A surface that mixes charged and nonpolar groups poses a chemical problem: a binder must displace water from the nonpolar parts without leaving buried charges unpaired. The site considered here, on a DUF3263 domain-containing protein from Serinicoccus, was such a surface. Its helices presented tyrosine and aliphatic side chains alongside lysine, glutamate and several arginines, with a loop nearby.

Target sequence: MGAASHVQQVEPPAGLSARDQEILDFENRHWTYAGSKEQGIKDLFDLSSTRYYQLLNQLIDNEAALAYKPLLIKRLRRDRSRRQRARSMRRLGMQS

Starting sequence of the 64-residue helical minibinder: MNEEVILAYLQMAEALKKGDREGAKNVYAEIEDDLIDAEAMGLSEEEIELLEKMFEIIEEFLSQ

All structures and binding outcomes here were computed predictions, and none was measured in an experiment. In each round, a script mutated the parent sequence, meaning the best design up to that point. Mutated residues always belong to the binder, and the partners they touch belong to the target.

## Round 1

Asp37 to Gln and Glu59 to Gln removed two negative charges. Asp37 had formed salt bridges with the target's Arg83 and Arg87, while Glu59 had rested against Gly35 and the like-charged Glu38. The variant was far inferior by the score. Gln37 hydrogen-bonded to Arg87 and touched Arg80 and Gln84, but Gln59 only grazed the target. The lost salt bridges may have mattered, although neither mutation was tested alone.

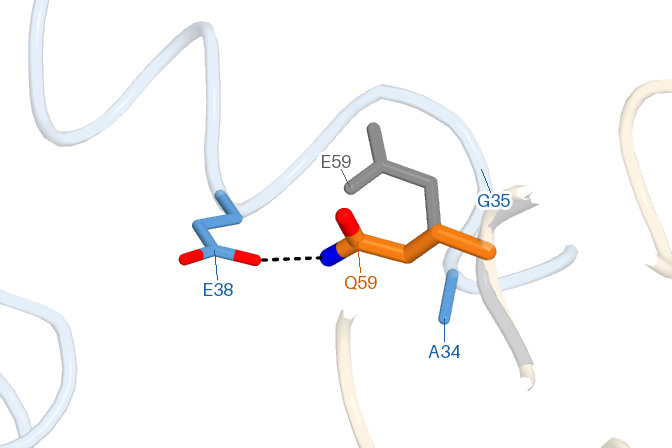
Glu59 to Gln near target Ala34, Gly35 and Glu38, with the old binder overlaid on the new pose (old side chain gray, new orange, target blue). The close-ups each come from a single predicted structure, whose polar contacts are dashed; some don't hold up in repeat predictions, and the text doesn't count them.

## Round 2

Glu32 to Gln was paired with Leu35 to Tyr. Both original residues had touched target Tyr53, and Glu32 had also formed a salt bridge with Lys37. Predicted binding was much weaker. No reliable pose emerged, so crowding by the larger tyrosine remained only a possibility.

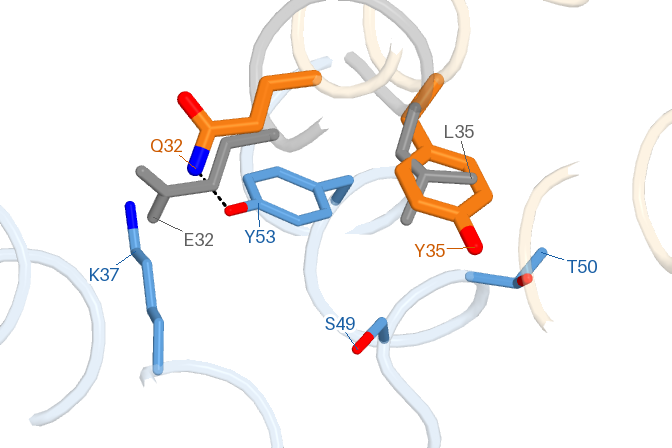
Glu32 to Gln and Leu35 to Tyr near target Lys37, Thr50 and Tyr53.

## Round 3

Tyr28 to Met replaced a residue that lay against target Ala34 and hydrogen-bonded to its backbone. This design was predicted to bind far more weakly. Met28 found no lasting partner and the binder shifted, suggesting that tyrosine's ring and hydroxyl had anchored it to the target's loop.

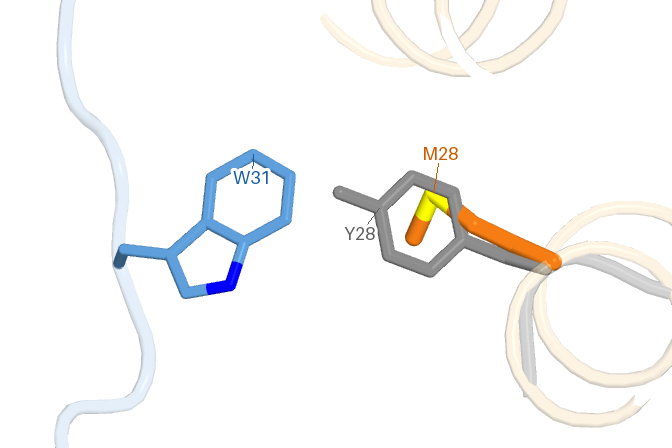
Tyr28 to Met near target Trp31, with the old binder overlaid on the new pose.

## Round 4

Ala29 to Gly accompanied Glu32 to Gln. Ala29 had made no persistent contact, whereas Glu32, besides engaging Lys37 and Tyr53, had sat near the target's negative Glu27. The pair proved far superior by the score and became the parent sequence.

Gln32 gave up the salt bridge, kept its hold on Tyr53 and added a hydrogen bond to Glu38. The binder's Tyr28 now also touched Glu38, and its Glu3 reached Met94. A neutral amide plausibly suited these acidic neighbors, since it can donate hydrogen bonds where a carboxylate is repelled. Gly29 had no steady partner, but its contribution could not be separated.

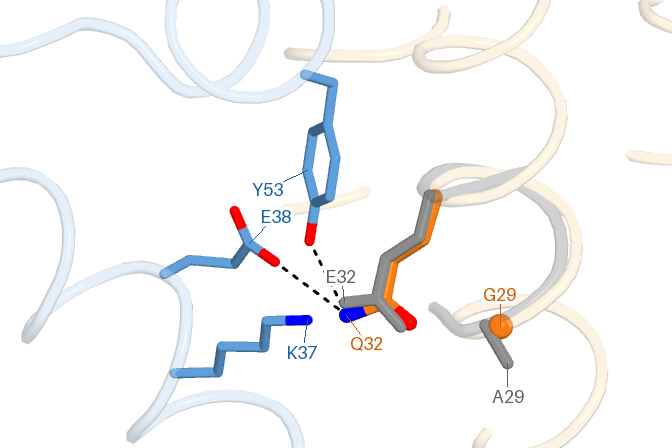
Ala29 to Gly and Glu32 to Gln with target Lys37, Glu38 and Tyr53.

## Round 5

Tyr28 to Met was combined with Asp33 to Glu. Tyr28 had contacted target Ala34 and Glu38, and Asp33 had formed a salt bridge with Arg83. By the score, the result was far inferior. The binder could not be placed with confidence; given round 3, losing the tyrosine was a likely contributor.

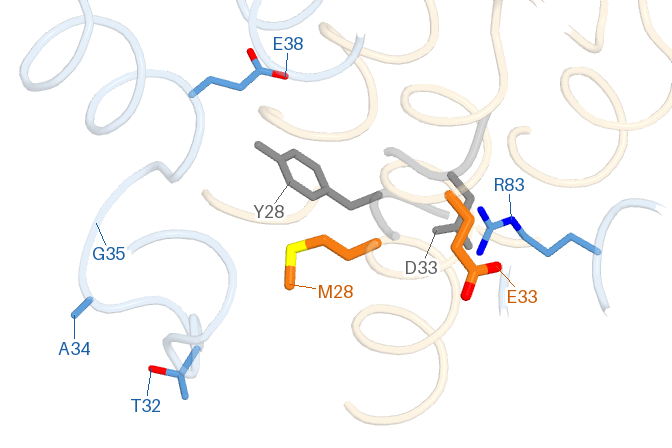
Tyr28 to Met and Asp33 to Glu with target Ala34, Glu38 and Arg83.

## Round 6

Asp33 to Phe put an aromatic ring in place of the acid paired with target Arg83. The variant was predicted to bind more weakly. Phe33 lay against Leu76, Asp79, Arg80 and Arg83, but the binder moved, and its Tyr28 and Gln32 lost contacts with Glu38. The new packing apparently did not repay these losses.

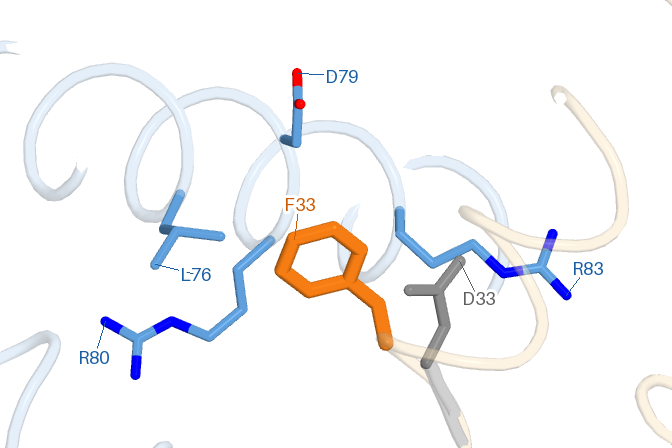
Asp33 to Phe among target Leu76, Asp79, Arg80 and Arg83.

## Round 7

Tyr28 to Lys and Asp37 to Pro altered the contact with target Ala34 and Glu38 and the salt bridges to Arg83 and Arg87, respectively. Much weaker binding was predicted, and no dependable pose was found. Either mutation could have been responsible, as lysine lacks the aromatic ring and proline tends to disrupt helices.

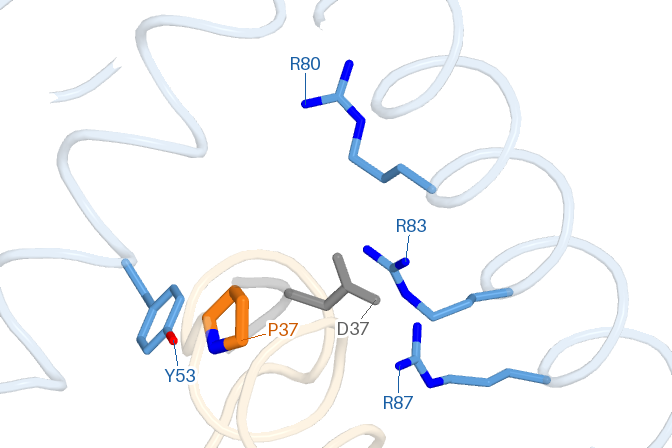
Asp37 to Pro near target Arg80, Arg83 and Arg87, with the variant overlaid on the earlier pose.

## Round 8

Glu3 to Leu came with Phe55 to Asn. Glu3 had paired with target Arg91 and touched Met94, while Phe55 had covered Glu38 and Ser49. The design was far inferior by the score. Leu3 retained only the Met94 contact, and Asn55 scarcely reached its neighbors, so the cost may have come from lost charge pairing, lost packing or both.

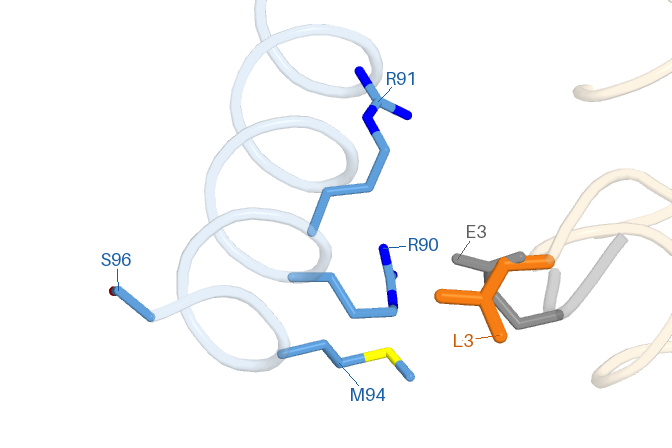
Glu3 to Leu near target Arg90, Arg91 and Met94.

## Round 9

Asp33 to Glu lengthened the acid facing target Arg83, and Ile36 to Glu replaced a side chain nestled against Tyr53, Leu56 and Asn57. Predicted affinity fell sharply. Glu33 still touched Arg83, but the salt bridge passed to Glu36, which kept only Tyr53 of the isoleucine's partners. A charge was probably ill suited to that partly nonpolar patch, though both mutations may have contributed.

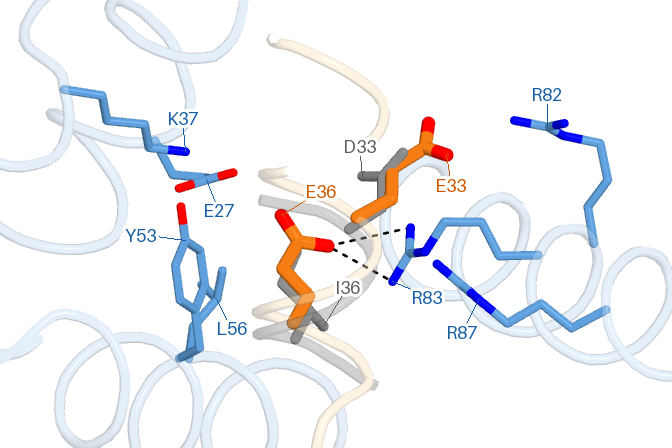
Asp33 to Glu and Ile36 to Glu with target Tyr53, Leu56 and Arg83.

## Round 10

Ile36 to Glu was then made alone, at the same contact with target Tyr53, Leu56 and Asn57. It was far inferior by the score, and its placement was uncertain. This supported a need for nonpolar character here, since stripping water from a carboxylate is costly.

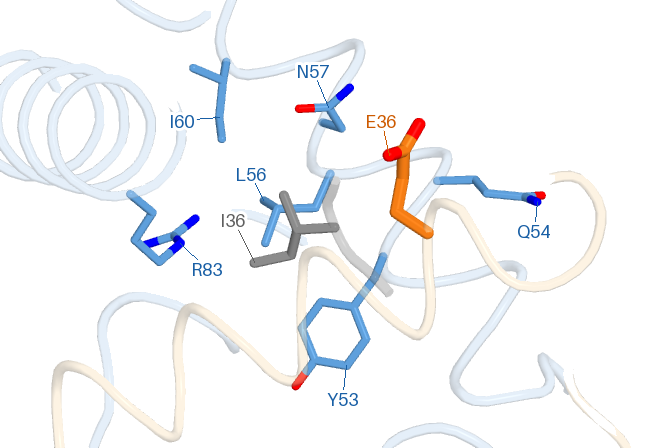
Ile36 to Glu near target Tyr53, Leu56, Asn57 and Ile60.

## Round 11

Leu35 to Val shortened a side chain resting on target Tyr53. The mutant was inferior by the score. Val35 touched both Thr50 and Tyr53, but the binder's Gln32 lost its hydrogen bond to Glu38. Valine branches close to the backbone and favors helices less than leucine does, which may have disturbed the fit.

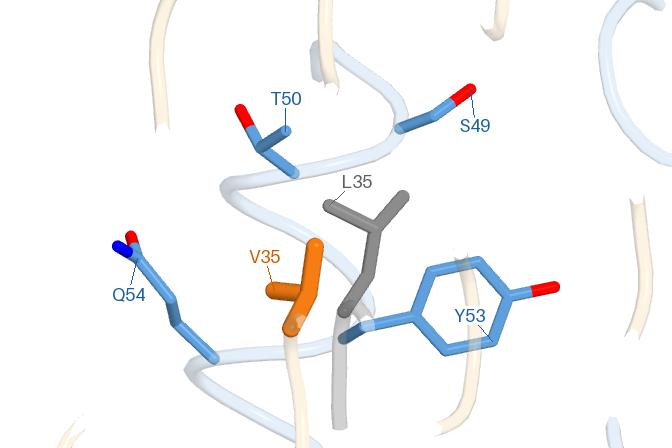
Leu35 to Val beside target Ser49, Thr50 and Tyr53.

## Round 12

Gln32 to Met exchanged the amide that hydrogen-bonded to target Glu38 and Tyr53 for a thioether. Binding was predicted to be far weaker, with no trustworthy pose. Because the two side chains are similar in size, hydrogen bonding seemed to be what the position required.

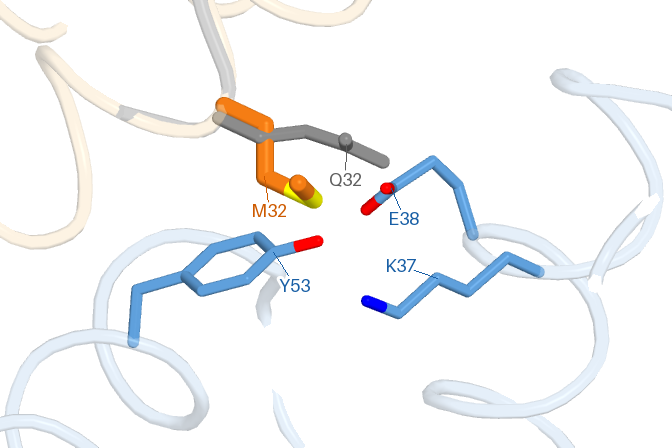
Gln32 to Met near target Lys37, Glu38 and Tyr53, with the variant overlaid on the earlier pose.

## Round 13

Phe55 to Tyr and Glu59 to Asn changed the third helix, where Phe55 had touched target Glu38 and Ser49, and Glu59 had touched Gly35. The combination was far inferior by the score. Tyr55 gained a hydrogen bond to Tyr53, and Asn59 one to the Ser36 backbone. However, the binder's Tyr28 lost its packing and its Glu56 approached the like-charged Glu38, which may have outweighed those gains.

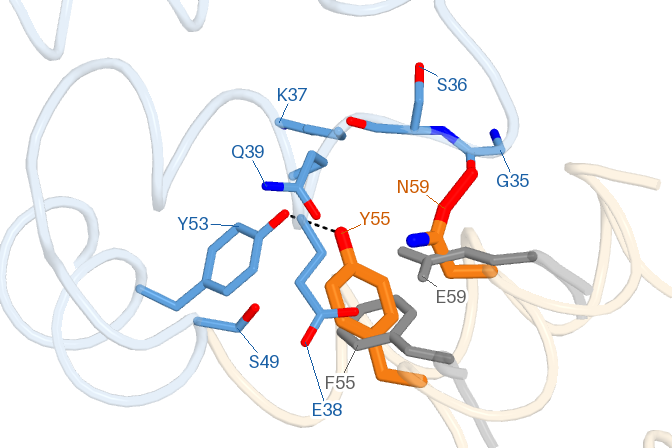
Phe55 to Tyr and Glu59 to Asn with target Ser36, Glu38 and Tyr53.

## Round 14

Leu35 to Val and Ile36 to Tyr replaced two aliphatic contacts with target Tyr53. The variant was expected to bind far more weakly and had no well-defined pose. Valine alone had cost less, so the bulky tyrosine probably added to the penalty.

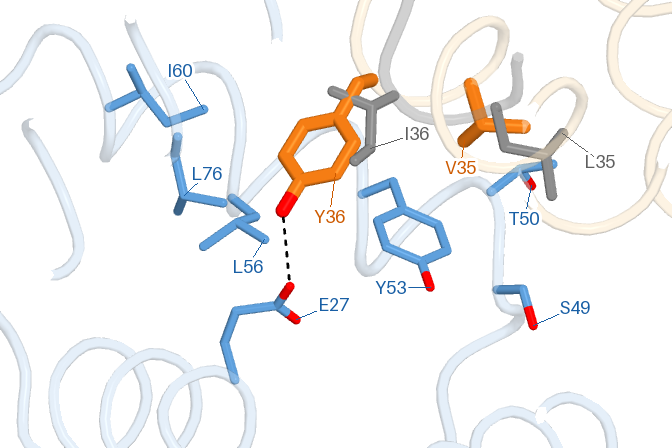
Leu35 to Val and Ile36 to Tyr near target Thr50, Tyr53 and Leu56.

## Round 15

Gln32 to Lys and Ile36 to Glu introduced charges at two positions that had lain against target Tyr53. The design was far inferior by the score. Its contacts could not be assigned reliably, and because Glu36 alone had been so costly, the effect of lysine remained unknown.

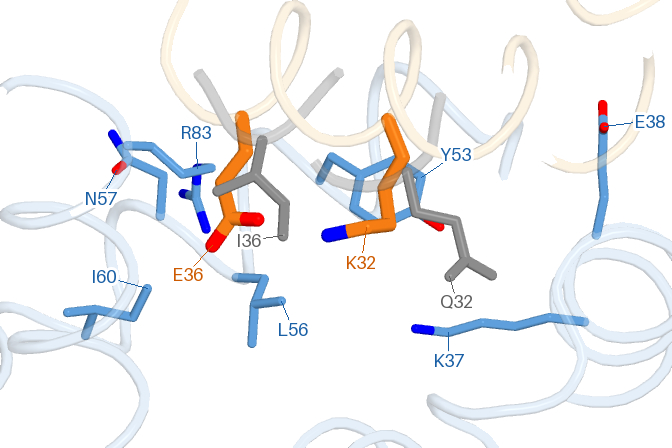
Gln32 to Lys and Ile36 to Glu with target Glu38, Tyr53 and Leu56.

## Round 16

Ala40 to Gly removed a methyl group that had no steady contact with the target. Predicted binding weakened greatly. Gly40 likewise had no partner, yet the binder shifted, losing the packing of its Tyr28 and the bond from its Gln32 to Glu38. Local contacts did not explain this; glycine may have loosened the second helix.

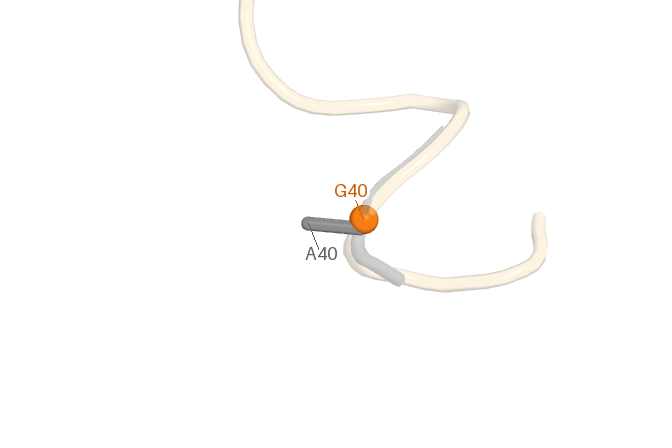
Ala40 to Gly, with the old binder overlaid on the new pose and no target residue near enough to draw.

## Round 17

Leu35 to Glu placed an acid where leucine had met target Tyr53. By the score, this mutant was far inferior. Glu35 hydrogen-bonded to Thr50 instead, the pose changed, and the binder's Tyr28 lost its packing. The polar bond appeared to be a poor substitute for nonpolar contact with the ring.

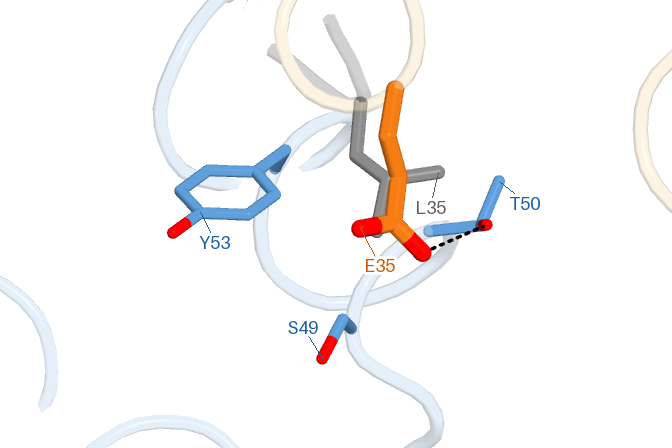
Leu35 to Glu beside target Ser49, Thr50 and Tyr53.

## Round 18

Glu59 to Ile substituted a branched hydrocarbon for the acid resting on target Gly35. The variant was predicted to bind more tightly, and the mutation was kept. Ile59 lay against both Gly35 and Glu38. The binder's Tyr28 gained a hydrogen bond to Glu38 and its Leu62 reached Ala34, although contacts with target Met94 and Asn57 were lost. Isoleucine probably offered packing beside Glu38 without charge repulsion, a contact that the polar glutamine and asparagine had not established in their double mutants.

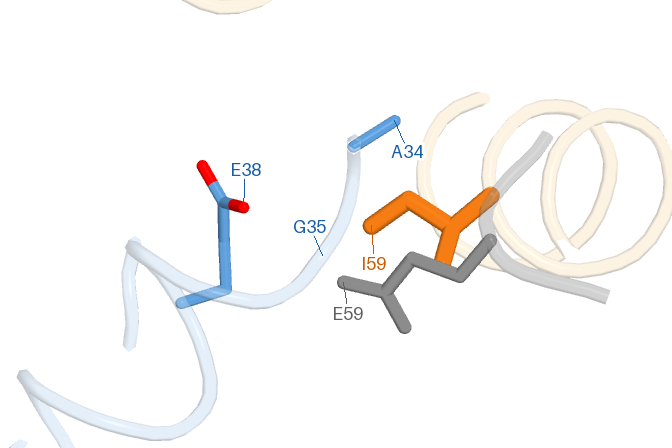
Glu59 to Ile beside target Ala34, Gly35 and Glu38.

## The resulting design

The best design came from round 18 and carried Ala29 to Gly, Glu32 to Gln and Glu59 to Ile. It was far superior to the starting sequence by the score, and its interface was predicted with confidence.

Final sequence: MNEEVILAYLQMAEALKKGDREGAKNVYGEIQDDLIDAEAMGLSEEEIELLEKMFEIIIEFLSQ

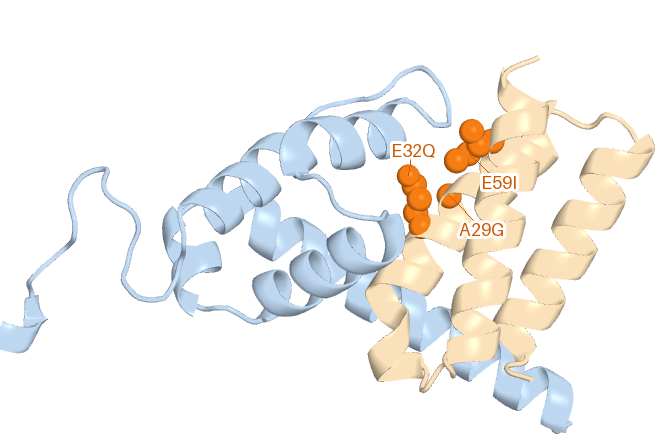
The final complex, with the target pale blue, the binder pale orange and the side chains that differ from the start as orange spheres.

The predictions favored a binder that matched each region of the site separately. Near the target's loop and Glu38, they favored uncharged residues: tyrosine at binder position 28, a hydrogen-bonding amide at 32 and a nonpolar side chain at 59. Against target Tyr53, they preferred the aliphatic Leu35 and Ile36. Opposite target Arg83 and Arg87, they favored the acids Asp33 and Asp37, although the evidence for Asp37, like that for the binder's Phe55 over Glu38 and Ser49, came only from double mutants.

They disfavored acids at binder positions 35 and 36, methionine at 28 or 32, and glycine at 40. New contacts elsewhere did not improve predicted binding when they came at the expense of the packing made by the binder's Tyr28.